Engineer: What surface does the binder cover? The target is a DUF3263 domain-containing protein from Nocardiaceae, with this sequence: MDRETDIIDFARRWRHWGGGSESDIFVEFGLTSREYFERLEALVNRGALANQPVEIRQEIRDICRARLASAHRRTTMIDGACARDHAG

The starting design is an 80-residue minibinder: SRRFRARRLGDDRAVVEDEDGNSVALSFDPANPSSKINYIRLGRLSVSARFFAEGGKLVLALKVKDPDGDRPEPKELRVQ

A model of the two together, with the target as the first chain:
């Protein structure tokens, strides 16, 4: 699909710059960083970038993991504050 | 469609040149090229530039911002 190709192309173009900023991702796709990198990781796991050198593919996987870990920490802090209030 | 060329100057510098003949010297740490980001102007463009050692070759990543444009654009060059 055209959107999946665009997601991969954006990742290749921005791999040297941390995978792209939140604002650039939103302008290009209308997605949050979390949504974008979840989709990118799924595409790579399904064989996207198989025609690229393994170094580039691994770098993009590493970027996805780092950006998703960062997004998870923000979400976990927010959800944890709310959830722990009720659990207590 | 802007084109750039990059040429190495000694151990720790390179020159980037645009199609209009504007040029600027950039520096990097040869032991860890990606550790330094150069912030420069090239003609009217604001450019962030970062070097990478990939496959035994030196690569220059650019993030190019036209002051009249809405978004920066990434470019990649082989350093000759």

Analyst: It covers the target's R13 to W17, where a helix runs into a loop rich in aromatic side chains. Binder strands lie across this patch, with I37, S48 and R50 against the target's W17 and F52 against its H16. Every structure and outcome here comes from computational prediction, not from laboratory measurement.

Engineer: What does the binder mutation E76A do, in strand 7?

Analyst: Predicted binding is stronger. The glutamate forms a salt bridge with the target's R15 and rests against H16, whereas alanine only grazes H16. Binder R71 also gains contact with target D24. The bridge may be dispensable because binder E54 already pairs with R15. This candidate becomes the template, the best design so far and the base for further mutations.

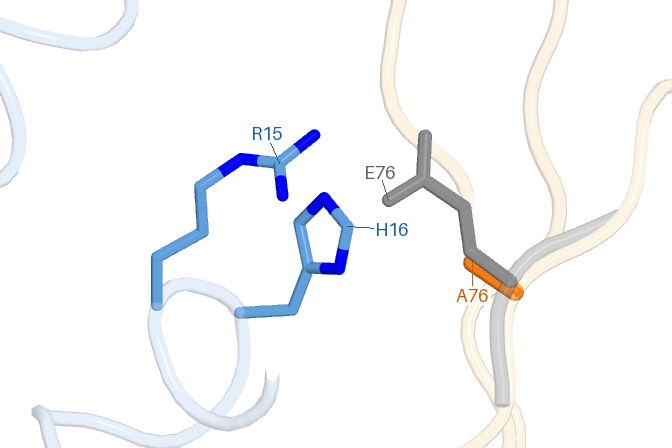
E76A beside target R15 and H16, with the old side chain gray, the new one orange and target residues blue. Here and below, any dashes link polar atoms that lie close in one sampled model; a bond that most other predictions lack is treated as absent in the text.

Engineer: And S27T in strand 3 with P72N in a loop?

Analyst: The pair outperforms the template in silico, and both mutations carry forward. Position 27 has no lasting target contact either way. Proline 72 only brushes the target's W14 and D24, while asparagine lies against W14 and hydrogen-bonds to D24, which proline's side chain cannot do.

Elsewhere, binder R71 leaves target D24 for a salt bridge with E28, binder E54 settles against target H16, and binder R50 loses a hydrogen bond to that histidine's backbone. The asparagine is a plausible contributor, but this candidate cannot separate the mutations.

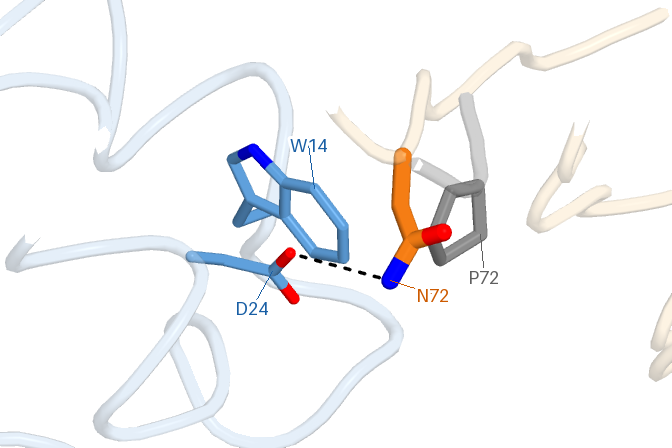
P72N with target W14 and D24.

Engineer: What about E54G, in strand 5?

Analyst: Predicted binding weakens. Glutamate bridges to the target's R15 and both hydrogen-bonds to and leans on H16. Glycine keeps none of this, which apparently outweighs any relief from removing a negative charge near target E59.

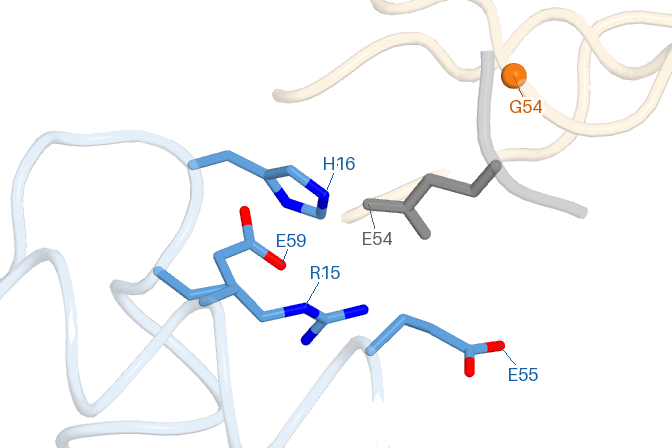
E54G with target R15, H16, E55 and E59.

Engineer: How does L62V, in strand 6, fare with N72H?

Analyst: It underperforms badly in silico. Valine skims target W17 as leucine does, and histidine retains the W14 contact and the hydrogen bond to D24. Binder E54 stops packing against target H16, but the contacts hardly explain so large a drop, and neither mutation can be singled out.

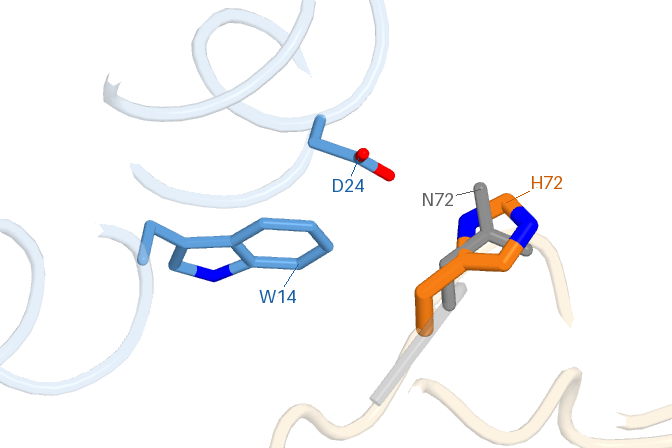
N72H with target W14 and D24.

Engineer: Suppose the binder's loop takes G55Y?

Analyst: Predicted binding is much weaker. Tyrosine presses against the target's E55, which glycine scarcely reaches, while binder E54 loses its packing on target H16. The loop may need glycine's flexibility to position that neighbor.

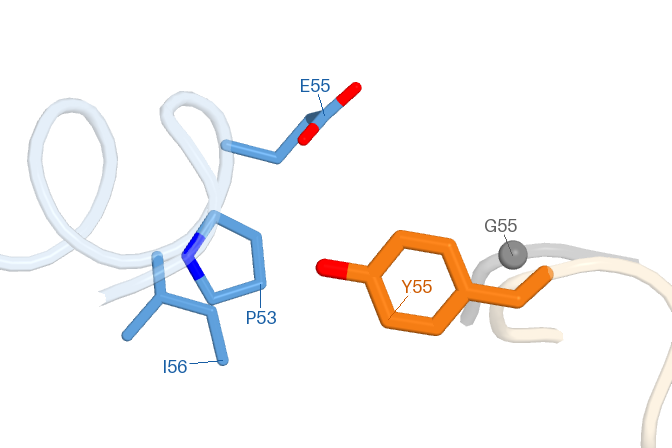
G55Y with target P53, E55 and I56.

Engineer: What happens with E54W?

Analyst: The candidate heavily underperforms in silico, and the prediction finds no reliable binding arrangement. Tryptophan cannot replace glutamate's charge pairing with target R15, and its bulk may be a further burden beside H16.

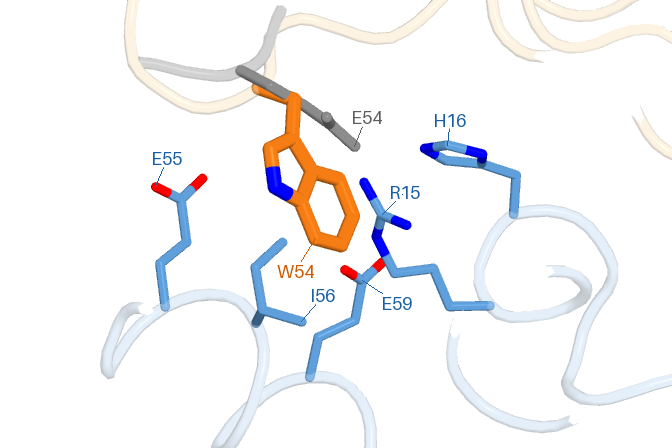
E54W laid onto the earlier design's pose, with target R15, H16, E55, I56 and E59.

Engineer: And S48I, in strand 5?

Analyst: Weaker predicted binding follows. Serine and isoleucine both sit against target W17, so the contacts leave this unexplained. A larger, branched side chain may simply fit the ring less well.

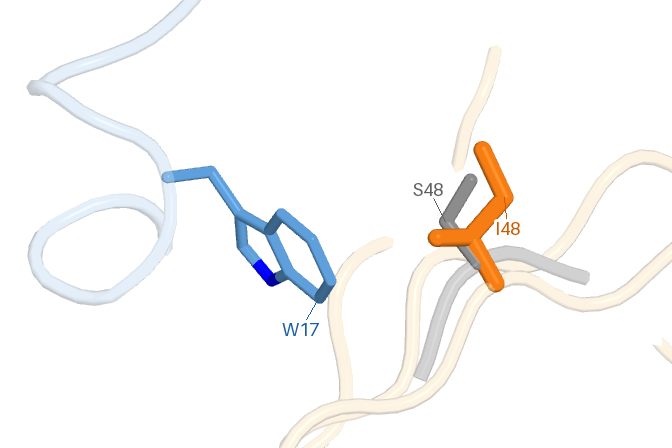
S48I with target W17.

Engineer: How about N72K?

Analyst: It underperforms the template in silico. Lysine might seem a natural partner for target D24, yet it only glances off D24 and W14, giving up asparagine's hydrogen bond and packing. Binder R71 also loses target V27. Reach and geometry seem to matter more here than opposite charge.

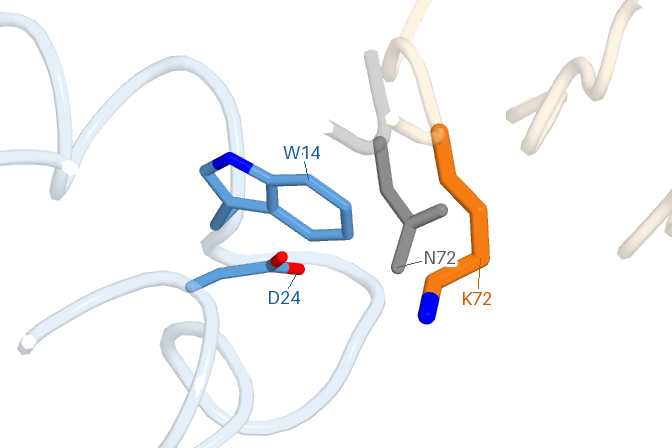
N72K with target W14 and D24.

Engineer: What does A61Q do, in strand 6?

Analyst: Predicted binding falls sharply, and the binder's placement becomes uncertain. Alanine nestles against both H16 and W17 of the target, where there is probably too little room for glutamine.

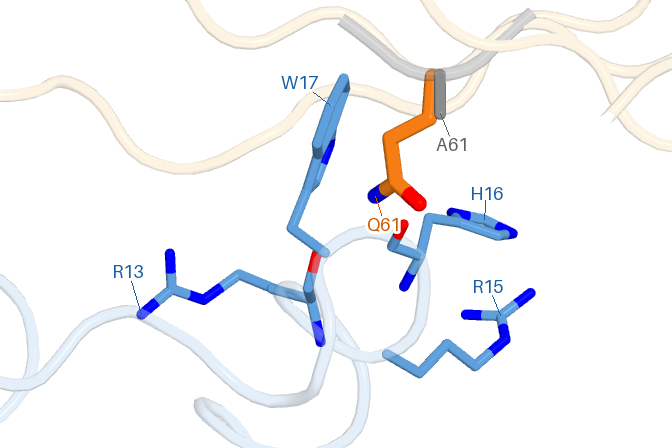
A61Q laid onto the earlier design's pose, with target R13, R15, H16 and W17.

Engineer: What comes of E54N?

Analyst: In silico, it underperforms. Asparagine is polar, but shorter and uncharged, and holds no steady contact with the target. Together with the glycine and tryptophan results, this suggests that engaging target R15 and H16 takes glutamate's length and charge.

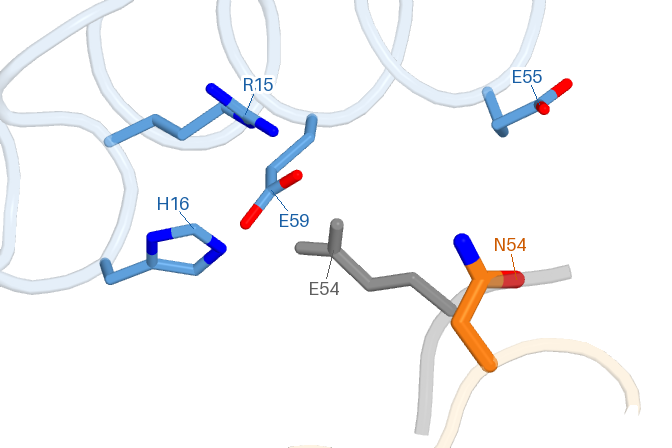
E54N with target R15, H16, E55 and E59.

Engineer: And L62Y?

Analyst: Predicted binding is far weaker, with no dependable pose. Leucine makes only marginal contact with target W17, so the interface offers little explanation. It may instead support the binder's own fold.

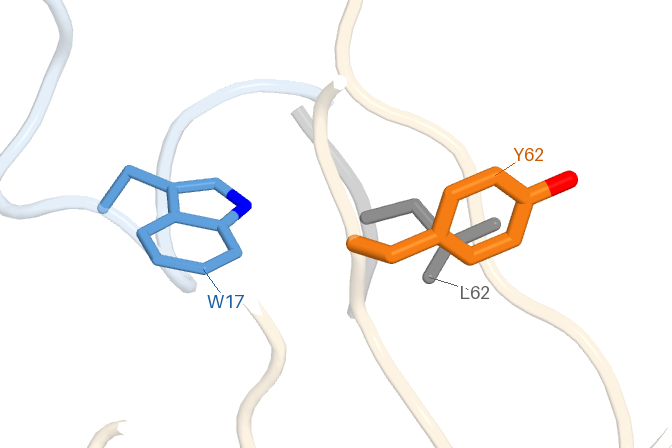
L62Y with target W17.

Engineer: What if A61V is paired with P74N, in strand 7?

Analyst: That candidate underperforms by a wide margin in silico and cannot be placed confidently. Valine adds bulk where alanine meets target H16 and W17, and asparagine replaces the proline ring that rests on target R13 and W14. Either could be responsible.

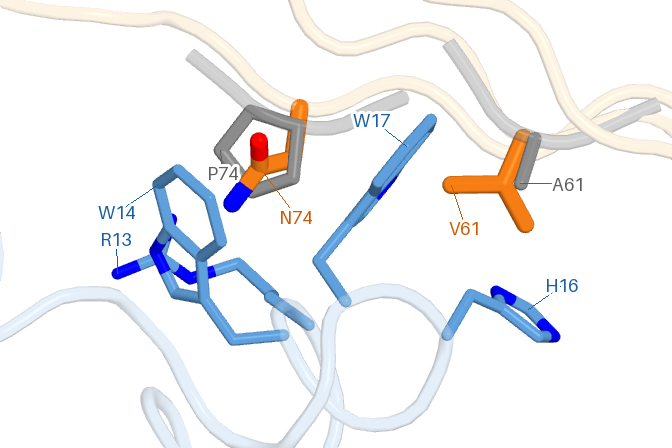
A61V and P74N laid onto the earlier design's pose, with target R13, W14, H16 and W17.

Engineer: How do P74Y and A76V do together?

Analyst: They give much weaker predicted binding and no trustworthy pose. Both enlarge the side chain, one where proline meets target R13 and W14, the other where alanine grazes H16. Crowding is plausible, though the effects cannot be separated.

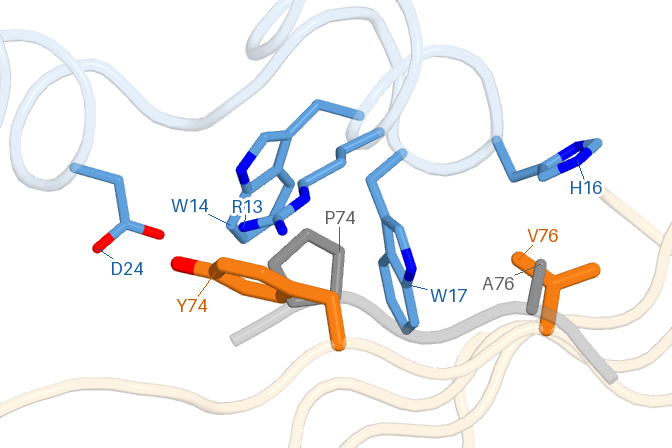
P74Y and A76V with target R13, W14, H16, W17 and D24.

Engineer: What about N72L?

Analyst: It underperforms severely in silico. Leucine resembles asparagine in size, but cannot hydrogen-bond to target D24 and makes only faint contact with W14. Binder R50 regains its bond to the target's H16 backbone, while binder E54 loses its packing on H16. Polarity probably helps at 72, although the histidine candidate shows that keeping the hydrogen bond guarantees nothing.

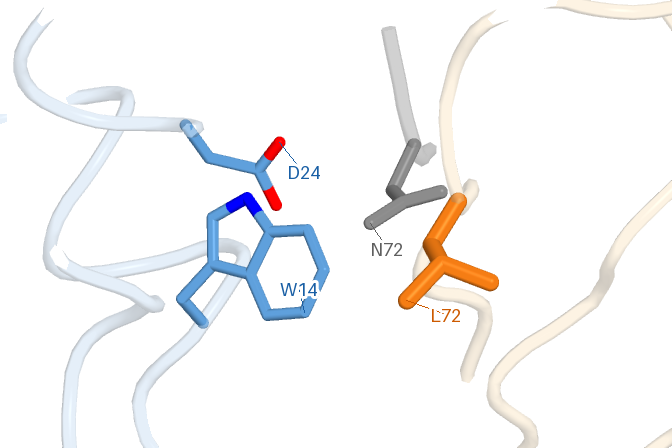
N72L with target W14 and D24.

Engineer: And F52H, in strand 5, with A61V?

Analyst: Predicted binding drops steeply, leaving the pose unresolved. Phenylalanine's contact with target H16 is entrusted to a smaller, more polar ring, while valine may crowd H16 and W17. Their shares of the loss are unknown.

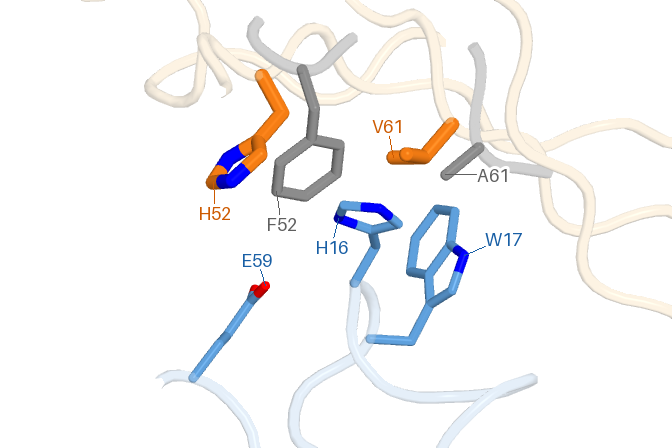
A61V and F52H with target H16, W17 and E59.

Engineer: What does F52L do with P74N?

Analyst: The combination greatly underperforms in silico, with no convincing placement. It removes the flat aromatic face against target H16 and the proline against R13 and W14. Both rings may matter, but neither mutation is assessed alone.

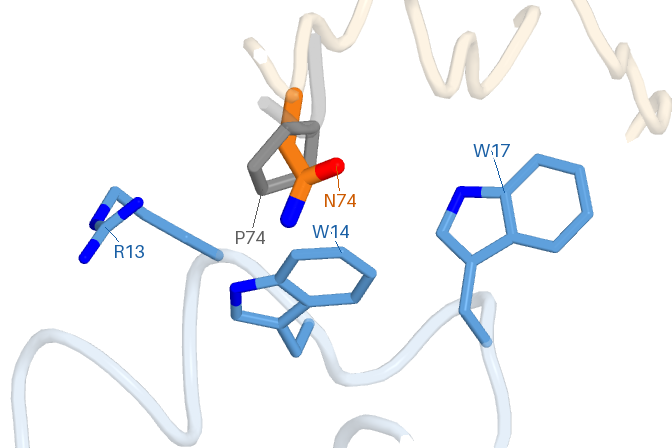
P74N laid onto the earlier design's pose, with target R13, W14 and W17.

Engineer: How does A61I fare?

Analyst: Predicted binding is far weaker, and no reliable pose emerges. Hydrophobic isoleucine fares poorly just as polar glutamine does, which points to size as the problem beside target H16 and W17.

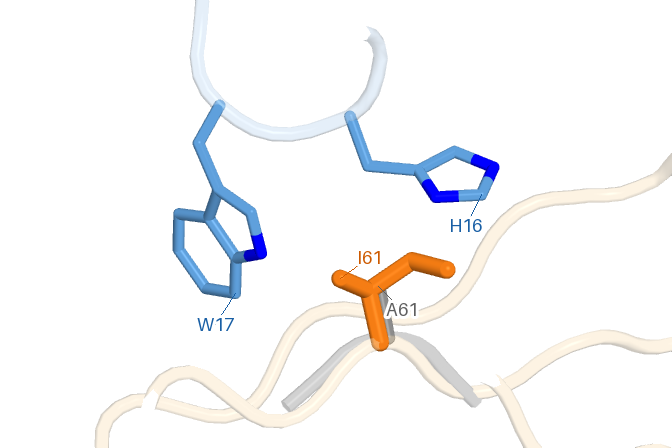
A61I laid onto the earlier design's pose, with target H16 and W17.

Engineer: What about V47L in strand 5 with R71F in the loop?

Analyst: In silico, this candidate underperforms substantially. Position 47 stays off the target. Phenylalanine loses arginine's salt bridge to target E28 and its contact with V27, and binder N72 slips off target W14. The loop seems to lose its grip, though V47L may also contribute.

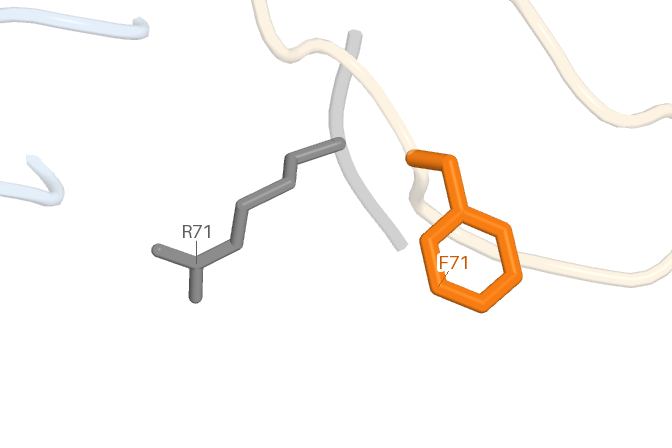
R71F, with the old binder laid onto the new pose and no target residue close enough to draw.

Engineer: And V59E, in the binder's strand 6?

Analyst: Much weaker binding is predicted. Valine lightly touches target H16, while glutamate makes no steady contact. Binder E54 also loses its hydrogen bond and packing with H16, perhaps because the added negative charge displaces it.

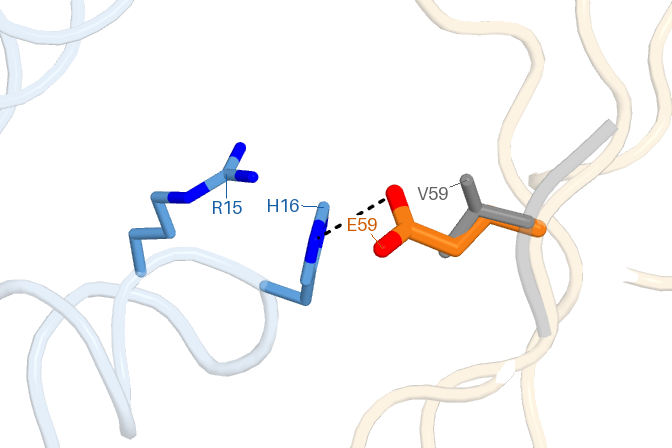
V59E with target R15 and H16.

Engineer: Which design comes out best overall?

Analyst: The template carrying E76A, S27T and P72N. It far outperforms the starting design in silico, with a confidently predicted interface, and reads: SRRFRARRLGDDRAVVEDEDGNSVALTFDPANPSSKINYIRLGRLSVSARFFAEGGKLVLALKVKDPDGDRNEPKALRVQ

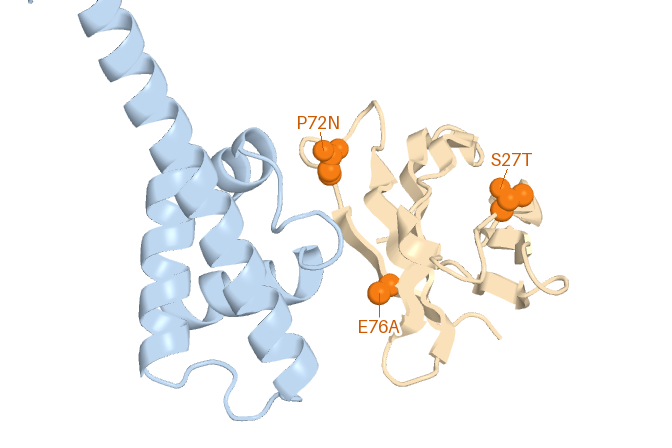
The final complex, target pale blue and binder pale orange, with side chains that differ from the start as orange spheres.

Engineer: So what does this target want from a binder?

Analyst: The predictions favor a close fit around the target's R13 to W17. On the binder, that means a small alanine at 61 against H16 and W17, serine over isoleucine at 48, and glutamate at 54 for target R15 and H16. Binder I37, R50 and K63 also line target W17, but are never varied.

Binder N72 offers a compact polar partner for target D24 while resting on W14, and binder R71 supplies positive charge for target E28. These, along with F52 and P74, look worth keeping, though the evidence at 52, 71 and 74 comes only from paired mutations. Alanine is preferred to glutamate at 76.

The predictions disfavor extra bulk at binder positions 48 and 61, tyrosine at 55 or 62, lysine or leucine at 72, and glutamate at 59.